Biochemist: Which surface of the target, an antibiotic biosynthesis monooxygenase from Pseudomonadota, does this 92-residue minibinder cover?

Target sequence: MIREIAQLVIYPSKEAEFLQAVGQAVPIFQAAEGCHGMSLERVIETPGMYRLHVLWETLEAHTETFRNSDGFQEWRALAGPFFTQAPSVDHSEPVVPGFGA

Starting binder: GKSDKEVVKILLEIFRLAARPNYDAEKIRAILAENAEKFPDDLKELRRLFNKAKKRFEKEEPSKSSKIDDYLFDWIYDRAEIAKRELREARQ

Folding the sequences together gives this model.
């Protein structure tokens, strides 16, 4: 299981509209092949910054399959207009099981 | 072509700004708004010009080339399309 983290920056005054748009995108990720979870977190220390967390079965499920899908274009149409700068995106995998969710 | 060279020049200016720490995204958006109609509508054609500009940027700033990625491409395309649409609406 691979975790995508996308750091998204918006104008803080647009938060309500942005949160609504991300909420509308949930079904897109639910329908995406190899997607096992999606959530949005607000960065407490940096107003206007958010982290989109997406769980992918494989790296290629995100970077090839999803990015080449109609779903990705739908995601861009919903959320992209809010981005004041390009998203910063990386991927990680669990290496120490720790505890919690 | 001659328009290709102009777009590559604009993209290089954007890359120099985007690669800086704490870069001014508003400045990049202003460049895009001023020059959006020069950008091709075709996604594949913009990708080609983007890649050409990226190669030149890698020669200038090899240590910063990783800052020029697919997410920057997507964002540039989306912002340019928004700016083109706004210009068309303002002319009505």
């Amino acid at each position: 299981m691979i975790r995508e983290i996308a750091q998204l920056v918006i104008y803080p005054s647009k938060e309500a509209e942005f949160l609504q748009a991300v909420g509308q995108a949930v079904p897109i990720f639910q329908a995406a092949e190899g997607c096992h979870g999606m959530s949005l977190e607000r960065v407490i220390e940096t107003p206007g910054m958010y982290r989109l967390h997406v769980l992918w079965e494989t790296l290629e499920a995100h970077t090839e399959t999803f990015r080449n899908s109609d779903g990705f274009q739908e995601w861009r149409a919903l959320a992209g207009p809010f981005f004041t700068q390009a998203p910063s995106v990386d991927h990680s995998e669990p290496v120490v099981p720790g505890f919690g969710a | 072509g001659k328009s290709d060279k102009e777009v590559v020049k604009i993209l290089l200016e954007i890359f120099r700004l985007a690669a800086r720490p704490n870069y001014d995204a508003e400045k990049i958006r202003a460049i895009l708004a001023e020059n959006a109609e020069k950008f091709p509508d075709d996604l594949k054609e913009l990708r080609r010009l983007f890649n050409k500009a990226k190669k030149r940027f890698e020669k200038e700033e090899p240590s910063k080339s990783s800052k020029i990625d697919d997410y920057l491409f997507d964002w540039i395309y989306d912002r340019a399309e928004i700016a083109k649409r706004e210009l068309r609406e303002a002319r009505q």

Structural biologist: It covers the target's loop around Phe83 to Ala86, nearby Tyr11 and Val89, and a helical patch bearing Arg67, Arg76 and Pro81, mainly using its own helices 2 and 5. All structures and binding effects here are computed, not measured.

Biochemist: What happens to binding when the binder carries A25Q/R29S/Y71D?

Structural biologist: It is predicted to deteriorate, so the starting design stays. Gln25 gains a hydrogen bond to target Thr84 and Asp71 a salt bridge to target Arg67. However, the short Ser29 loses arginine's hydrogen bonds to target Tyr11 and the Thr84 backbone, which may outweigh both gains.

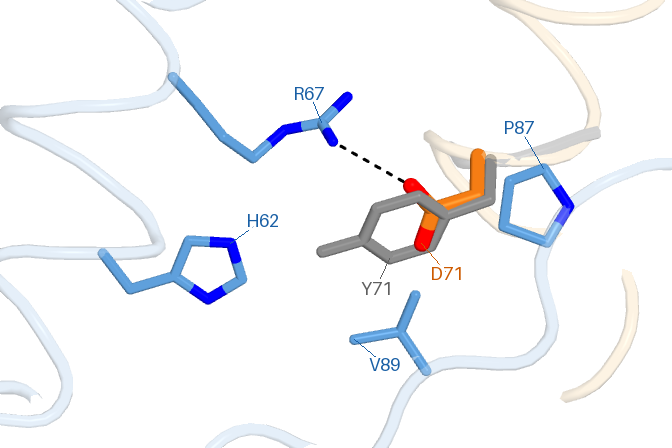
Y71D near target Arg67 and Val89, with the old side chain gray, the new one orange and target residues blue. Only one of the repeated predictions is pictured each time, with dashes for its possible hydrogen bonds; some don't hold up in repeat predictions, and the text doesn't count them.

Biochemist: Does Y71E/L72E sacrifice binding strength?

Structural biologist: No, predicted strength improves, making this the best design so far. In helix 5, Glu71 keeps tyrosine's contact with target Val89 and adds a salt bridge to target Arg67, while Glu72 rests against target Ala86 as leucine does. The new charge pair is a plausible reason, though the edits come together.

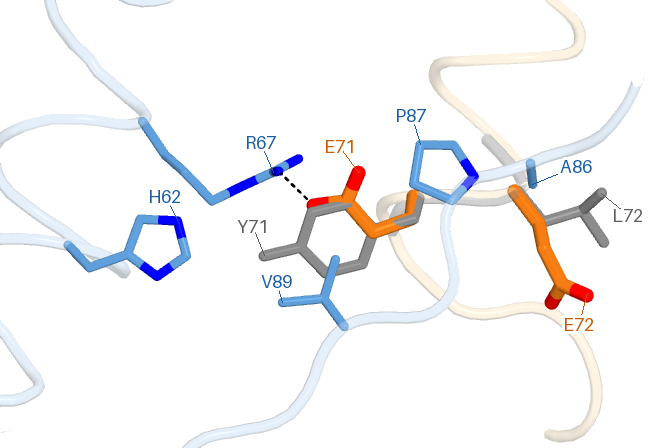
Y71E/L72E with target Arg67, Ala86 and Val89.

Biochemist: Does D70H/D74H reduce binding to the target?

Structural biologist: Yes, it reduces predicted binding. Both histidines lie against target Phe72, and His74 hydrogen-bonds to target Arg76, but the salt bridge from Asp74 to target Arg67 disappears. A mostly neutral ring seems a poor substitute for an acid beside two arginines.

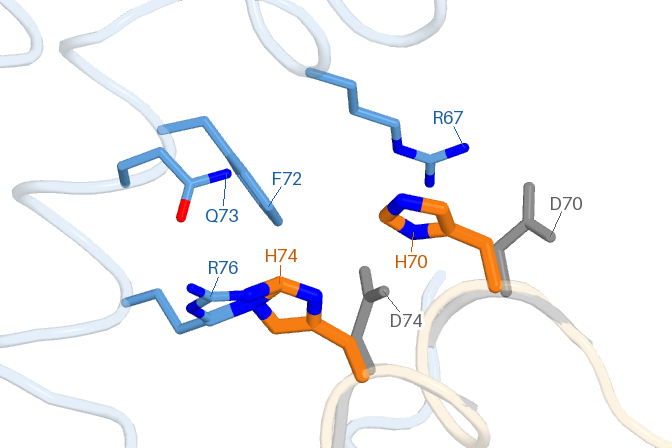
D70H/D74H with target Arg67, Phe72 and Arg76.

Biochemist: Does Y23F/A25Y/Y77W push affinity up or down?

Structural biologist: Neither direction, the predictions suggest, so the edits are not kept. Tyr25 extends alanine's contact with target Gln85 to Ala86, Phe23 has no stable partner, and Trp77 only grazes target Arg76, like the tyrosine it replaces. Elsewhere, new bonds to the target backbone may offset Arg29 letting go of target Tyr11.

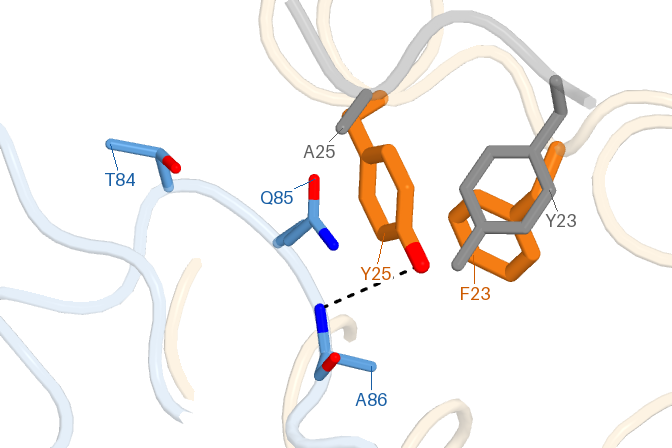
Y23F/A25Y with target Thr84, Gln85 and Ala86.

Biochemist: What outcome would you anticipate from D74Q/R79V?

Structural biologist: A large decline in predicted binding. Gln74 sits against target Phe72 and Arg76 but lacks aspartate's charge for pairing with target Arg67. Val79 loses arginine's hydrogen bond to the target's Pro81 backbone, and Arg29 leaves target Tyr11. Again, the missing acid is a suspect.

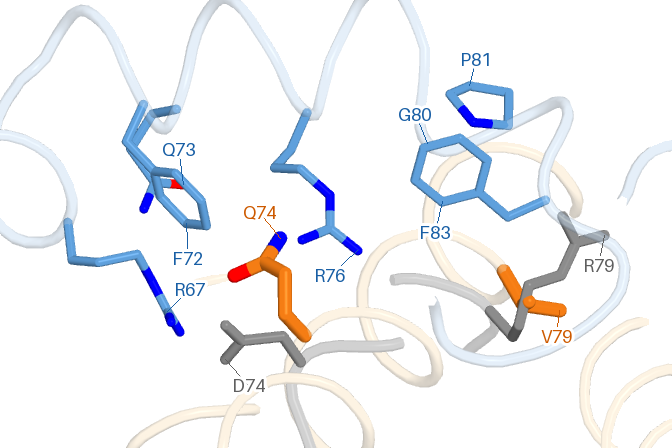
D74Q/R79V with target Arg67, Arg76 and Pro81.

Biochemist: What happens to binding with E72L/R79Q/A83Y?

Structural biologist: It is expected to stay level, and nothing is carried forward. Leu72 still meets target Ala86, Gln79 gives up the bond to target Pro81, and Tyr83 finds no lasting contact. This suggests that Arg79 is replaceable and that Glu71 matters more than Glu72.

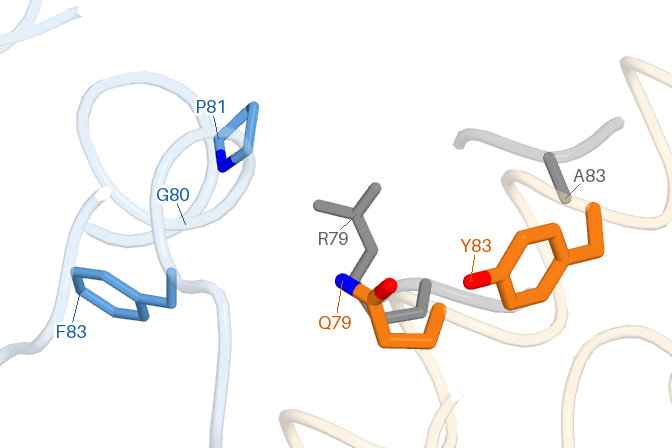
R79Q/A83Y with target Gly80, Pro81 and Phe83.

Biochemist: Does R29M/R47K/R79E sacrifice binding strength?

Structural biologist: Yes, predicted strength falls sharply, and the binder cannot be placed reliably. The edits remove the arginines that bond to target Tyr11 and Pro81, while Lys47 retains a positive charge at a position previously near target Arg76. The new contacts are unknown.

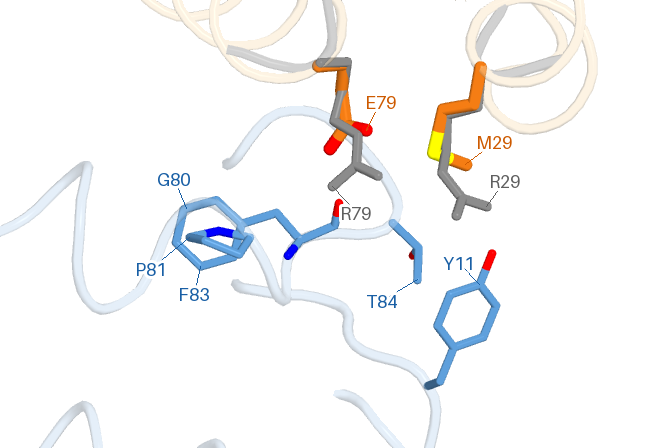
R29M/R79E laid onto the earlier design's pose, with target Tyr11, Pro81 and Thr84.

Biochemist: Does K5R/K27R/A83Y reduce binding?

Structural biologist: No, it increases predicted binding, and this becomes the best design so far. Positions 5 and 27 have no steady contact before or after, and Tyr83 merely brushes target Tyr11. Arg29 shifts from target Tyr11 to the Thr84 backbone, while Arg79 picks up a hydrogen bond to that tyrosine. The rearrangement may help, but the edited residues' own contacts explain little.

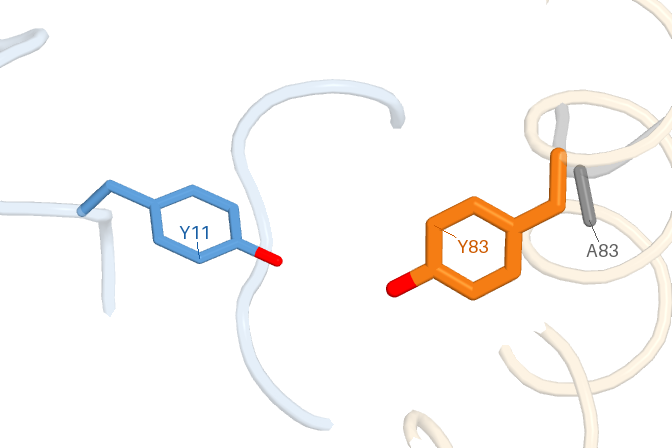
A83Y with target Tyr11.

Biochemist: In your opinion, does Y23F/I82Q move affinity up or down?

Structural biologist: Down, as modelled. Phe23 loses tyrosine's faint contact with target Gln85 and Ala86. Gln82 hardly reaches target Pro81, whose nonpolar ring probably suits isoleucine better. Arg79 also loses its hydrogen bonds to the target.

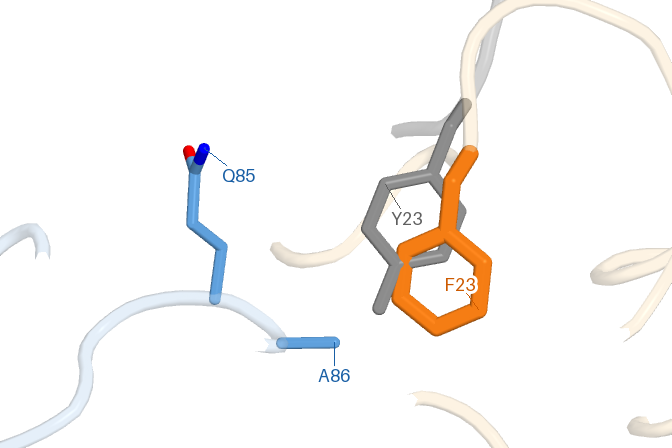
Y23F with target Gln85 and Ala86.

Biochemist: What would you anticipate from E72L/R79M?

Structural biologist: Essentially no change in predicted binding, so the best design so far stands. Leu72 keeps the contact with target Ala86. Methionine cannot reproduce arginine's hydrogen bonds to target Tyr11, Pro81 and Phe83, but Arg29 regains target Tyr11, perhaps compensating.

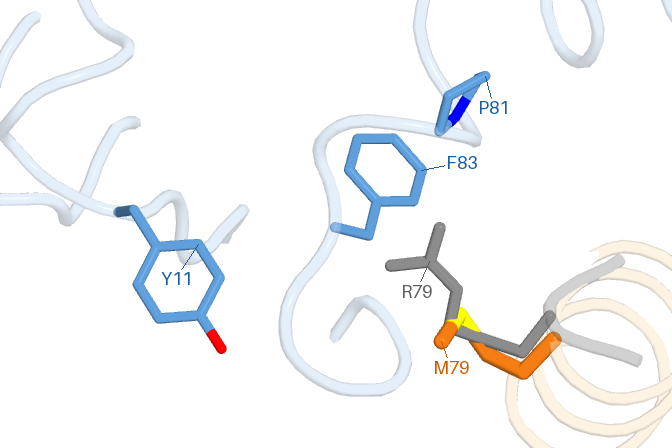
R79M with target Tyr11, Pro81 and Phe83.

Biochemist: What happens when the binder carries R29L/R47V/D78E?

Structural biologist: Binding is predicted to deteriorate greatly. Val47 removes a positive charge near target Arg76, and Glu78 preserves aspartate's salt bridge to it. Leu29, however, loses the hydrogen bond to the target's Thr84 backbone, and Arg79 loses those to target Tyr11 and Phe83. A looser hold on the loop may be responsible.

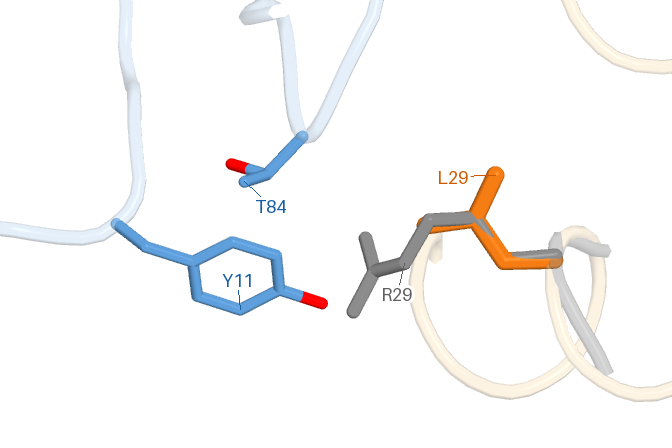
R29L with target Tyr11 and Thr84.

Biochemist: Does R47E/E71L/I82L sacrifice binding strength?

Structural biologist: Yes, the predicted loss is large, with no trustworthy binding arrangement. Leucine cannot replace the salt bridge from Glu71 to target Arg67, a likely cost. Reversing the charge at binder position 47 or reshaping the side chain that meets target Pro81 could also contribute.

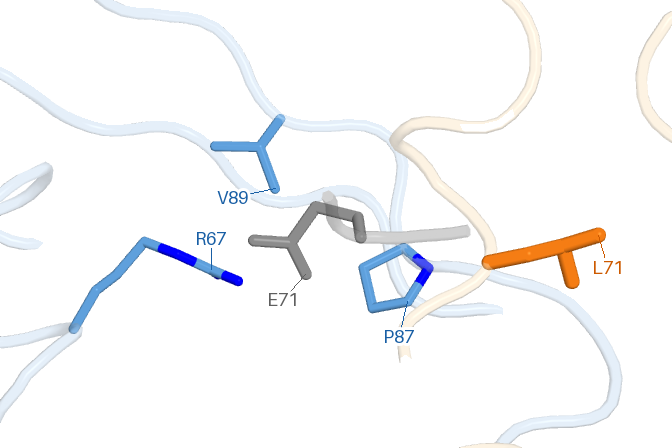
E71L laid onto the earlier design's pose, with target Arg67, Pro87 and Val89.

Biochemist: Does W75N/D78L/R79I reduce binding?

Structural biologist: Yes, predicted binding drops steeply, and the binder's position becomes uncertain. Trp75 lies along target Thr84, Gln85 and Ala86 and hydrogen-bonds to the target's Phe83 backbone, and asparagine is probably too small to do both. The salt bridge from Asp78 to target Arg76 and the hydrogen bonds of Arg79 go too.

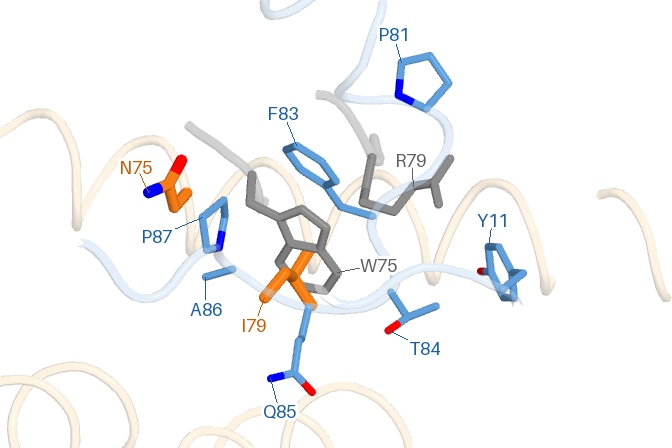
W75N/R79I with target Tyr11, Pro81 and Phe83 to Pro87.

Biochemist: Which way does W75H/D78K/R79M push affinity?

Structural biologist: Far down in the predictions, again without a dependable placement. Histidine offers the target loop a smaller ring than tryptophan, and Lys78 puts a positive charge where aspartate pairs with target Arg76. Since Met79 is tolerated in an earlier design, these two are the likelier causes.

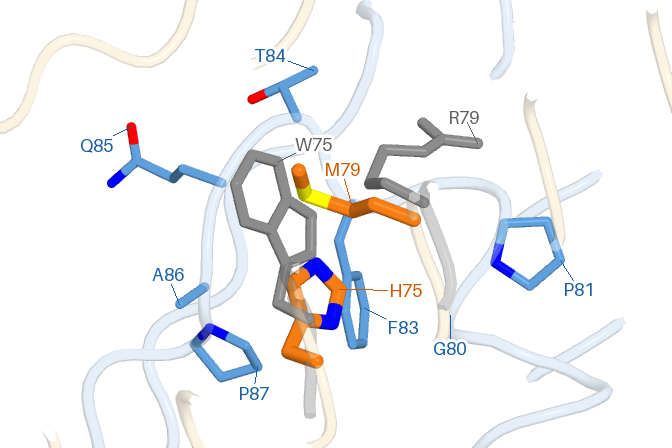
W75H/R79M laid onto the earlier design's pose, with target Pro81 and Phe83 to Pro87.

Biochemist: What would you expect from R29L/D70Y/Y77Q?

Structural biologist: A large predicted decline. Tyr70 now leans on target Arg67 and Gln77 hydrogen-bonds to target Arg76, both replacing marginal contacts. Yet Leu29 again forfeits the bond to target Thr84, and Arg79 loses its bond to target Phe83. The additions apparently cannot make up for a weakened grip on the loop.

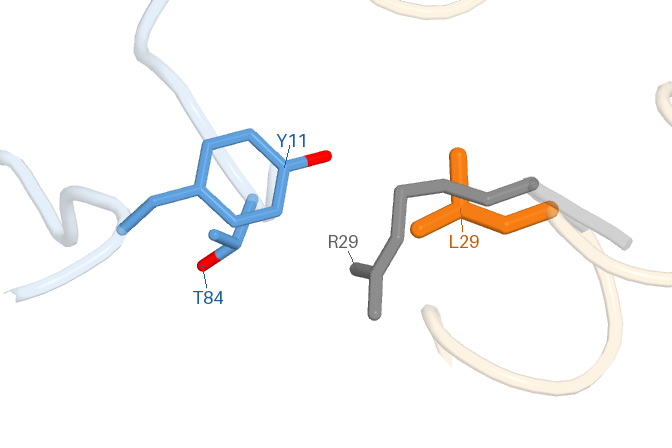
R29L with target Tyr11 and Thr84.

Biochemist: What happens to binding with R29T/D78W?

Structural biologist: It is expected to deteriorate badly, and no convincing complex emerges. Threonine lacks arginine's reach toward target Thr84, and tryptophan offers bulk but no charge to target Arg76. Either loss could matter.

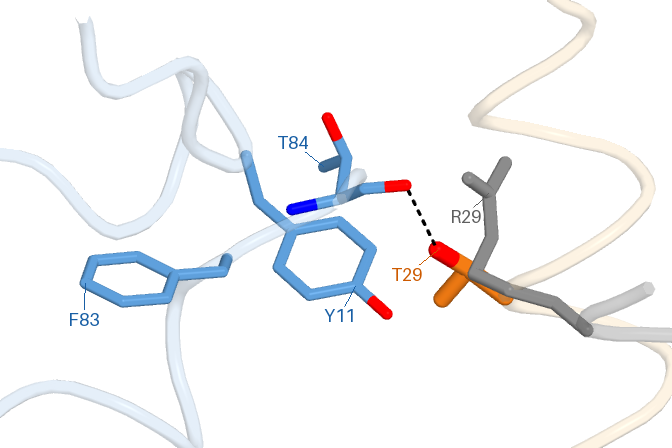
R29T with target Tyr11, Phe83 and Thr84.

Biochemist: Does E26K/L43E/S66K sacrifice binding strength?

Structural biologist: No, computed strength improves, giving a new best design so far. Leu43 in helix 3 has no steady partner, whereas Glu43 forms a salt bridge with target Arg76. Asp78 also settles against that arginine, and Trp75 against target Phe83. Positions 26 and 66 remain without stable contacts, so Glu43 is the likeliest contributor, though it is not tested alone.

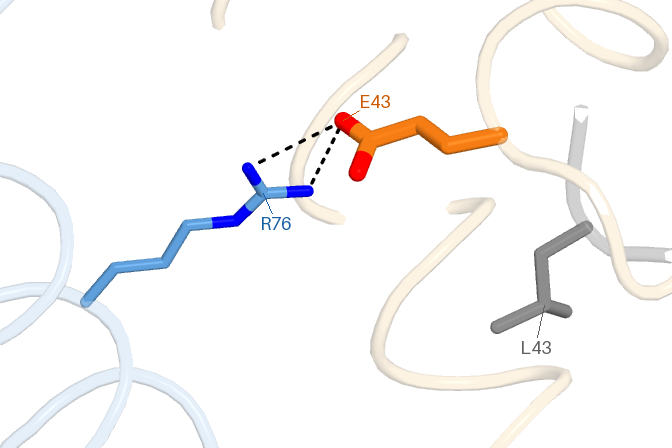
L43E with target Arg76, the old binder laid onto the new pose.

Biochemist: Does R20Q/K64G/E81Q reduce binding?

Structural biologist: Yes, it reduces predicted binding. None of these positions steadily touches the target before or after, so contacts do not explain it. Glycine might destabilize binder helix 4, but that is conjecture.

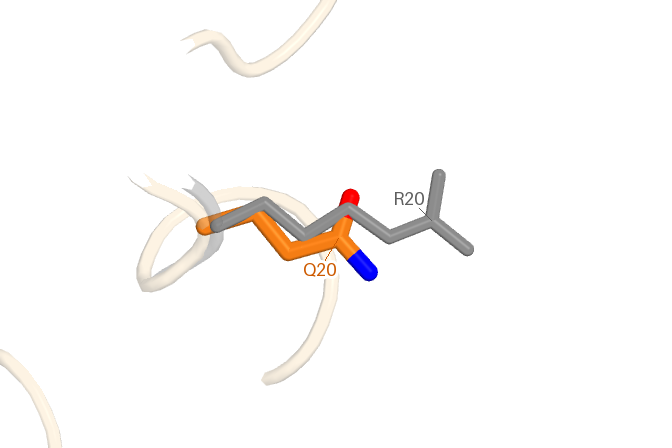
R20Q, the old binder laid onto the new pose, with no target residue close enough to draw.

Biochemist: Which design is best overall?

Structural biologist: The one combining Y71E/L72E, K5R/K27R/A83Y and E26K/L43E/S66K. It is predicted to bind far better than the start, with a confidently modelled interface.

Final binder: GKSDREVVKILLEIFRLAARPNYDAKRIRAILAENAEKFPDDEKELRRLFNKAKKRFEKEEPSKSKKIDDEEFDWIYDRAEIYKRELREARQ

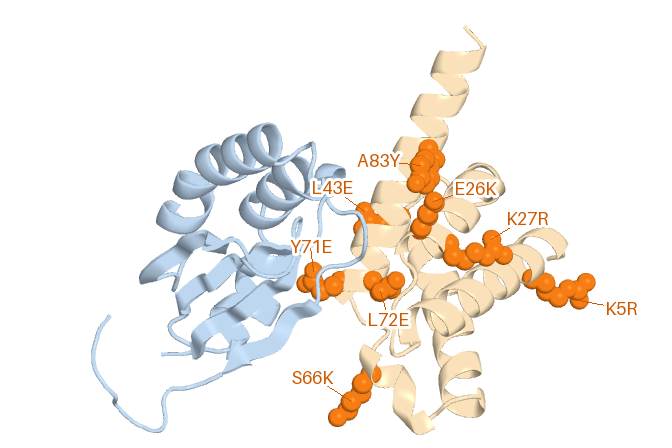
The final complex, with the target pale blue, the binder pale orange and side chains that differ from the start as orange spheres.

Biochemist: What does this target want from a binder?

Structural biologist: The predictions favor acids facing its two arginines: Glu71 and Asp74 for target Arg67, and Glu43, Asp74 and Asp78 for target Arg76. Along the target loop, they favor the broad, hydrogen-bonding ring of Trp75 and a long donor, Arg29, reaching the backbone of target Thr84. Nonpolar Ile82 appears to suit target Pro81, while binder positions 72 and 79 allow some variety.

They argue against removing the acids at binder positions 74 and 78, making 71 a leucine, shrinking Trp75 or replacing Arg29, even in exchange for new contacts elsewhere. Because the edits come in groups, each of these preferences remains an inference.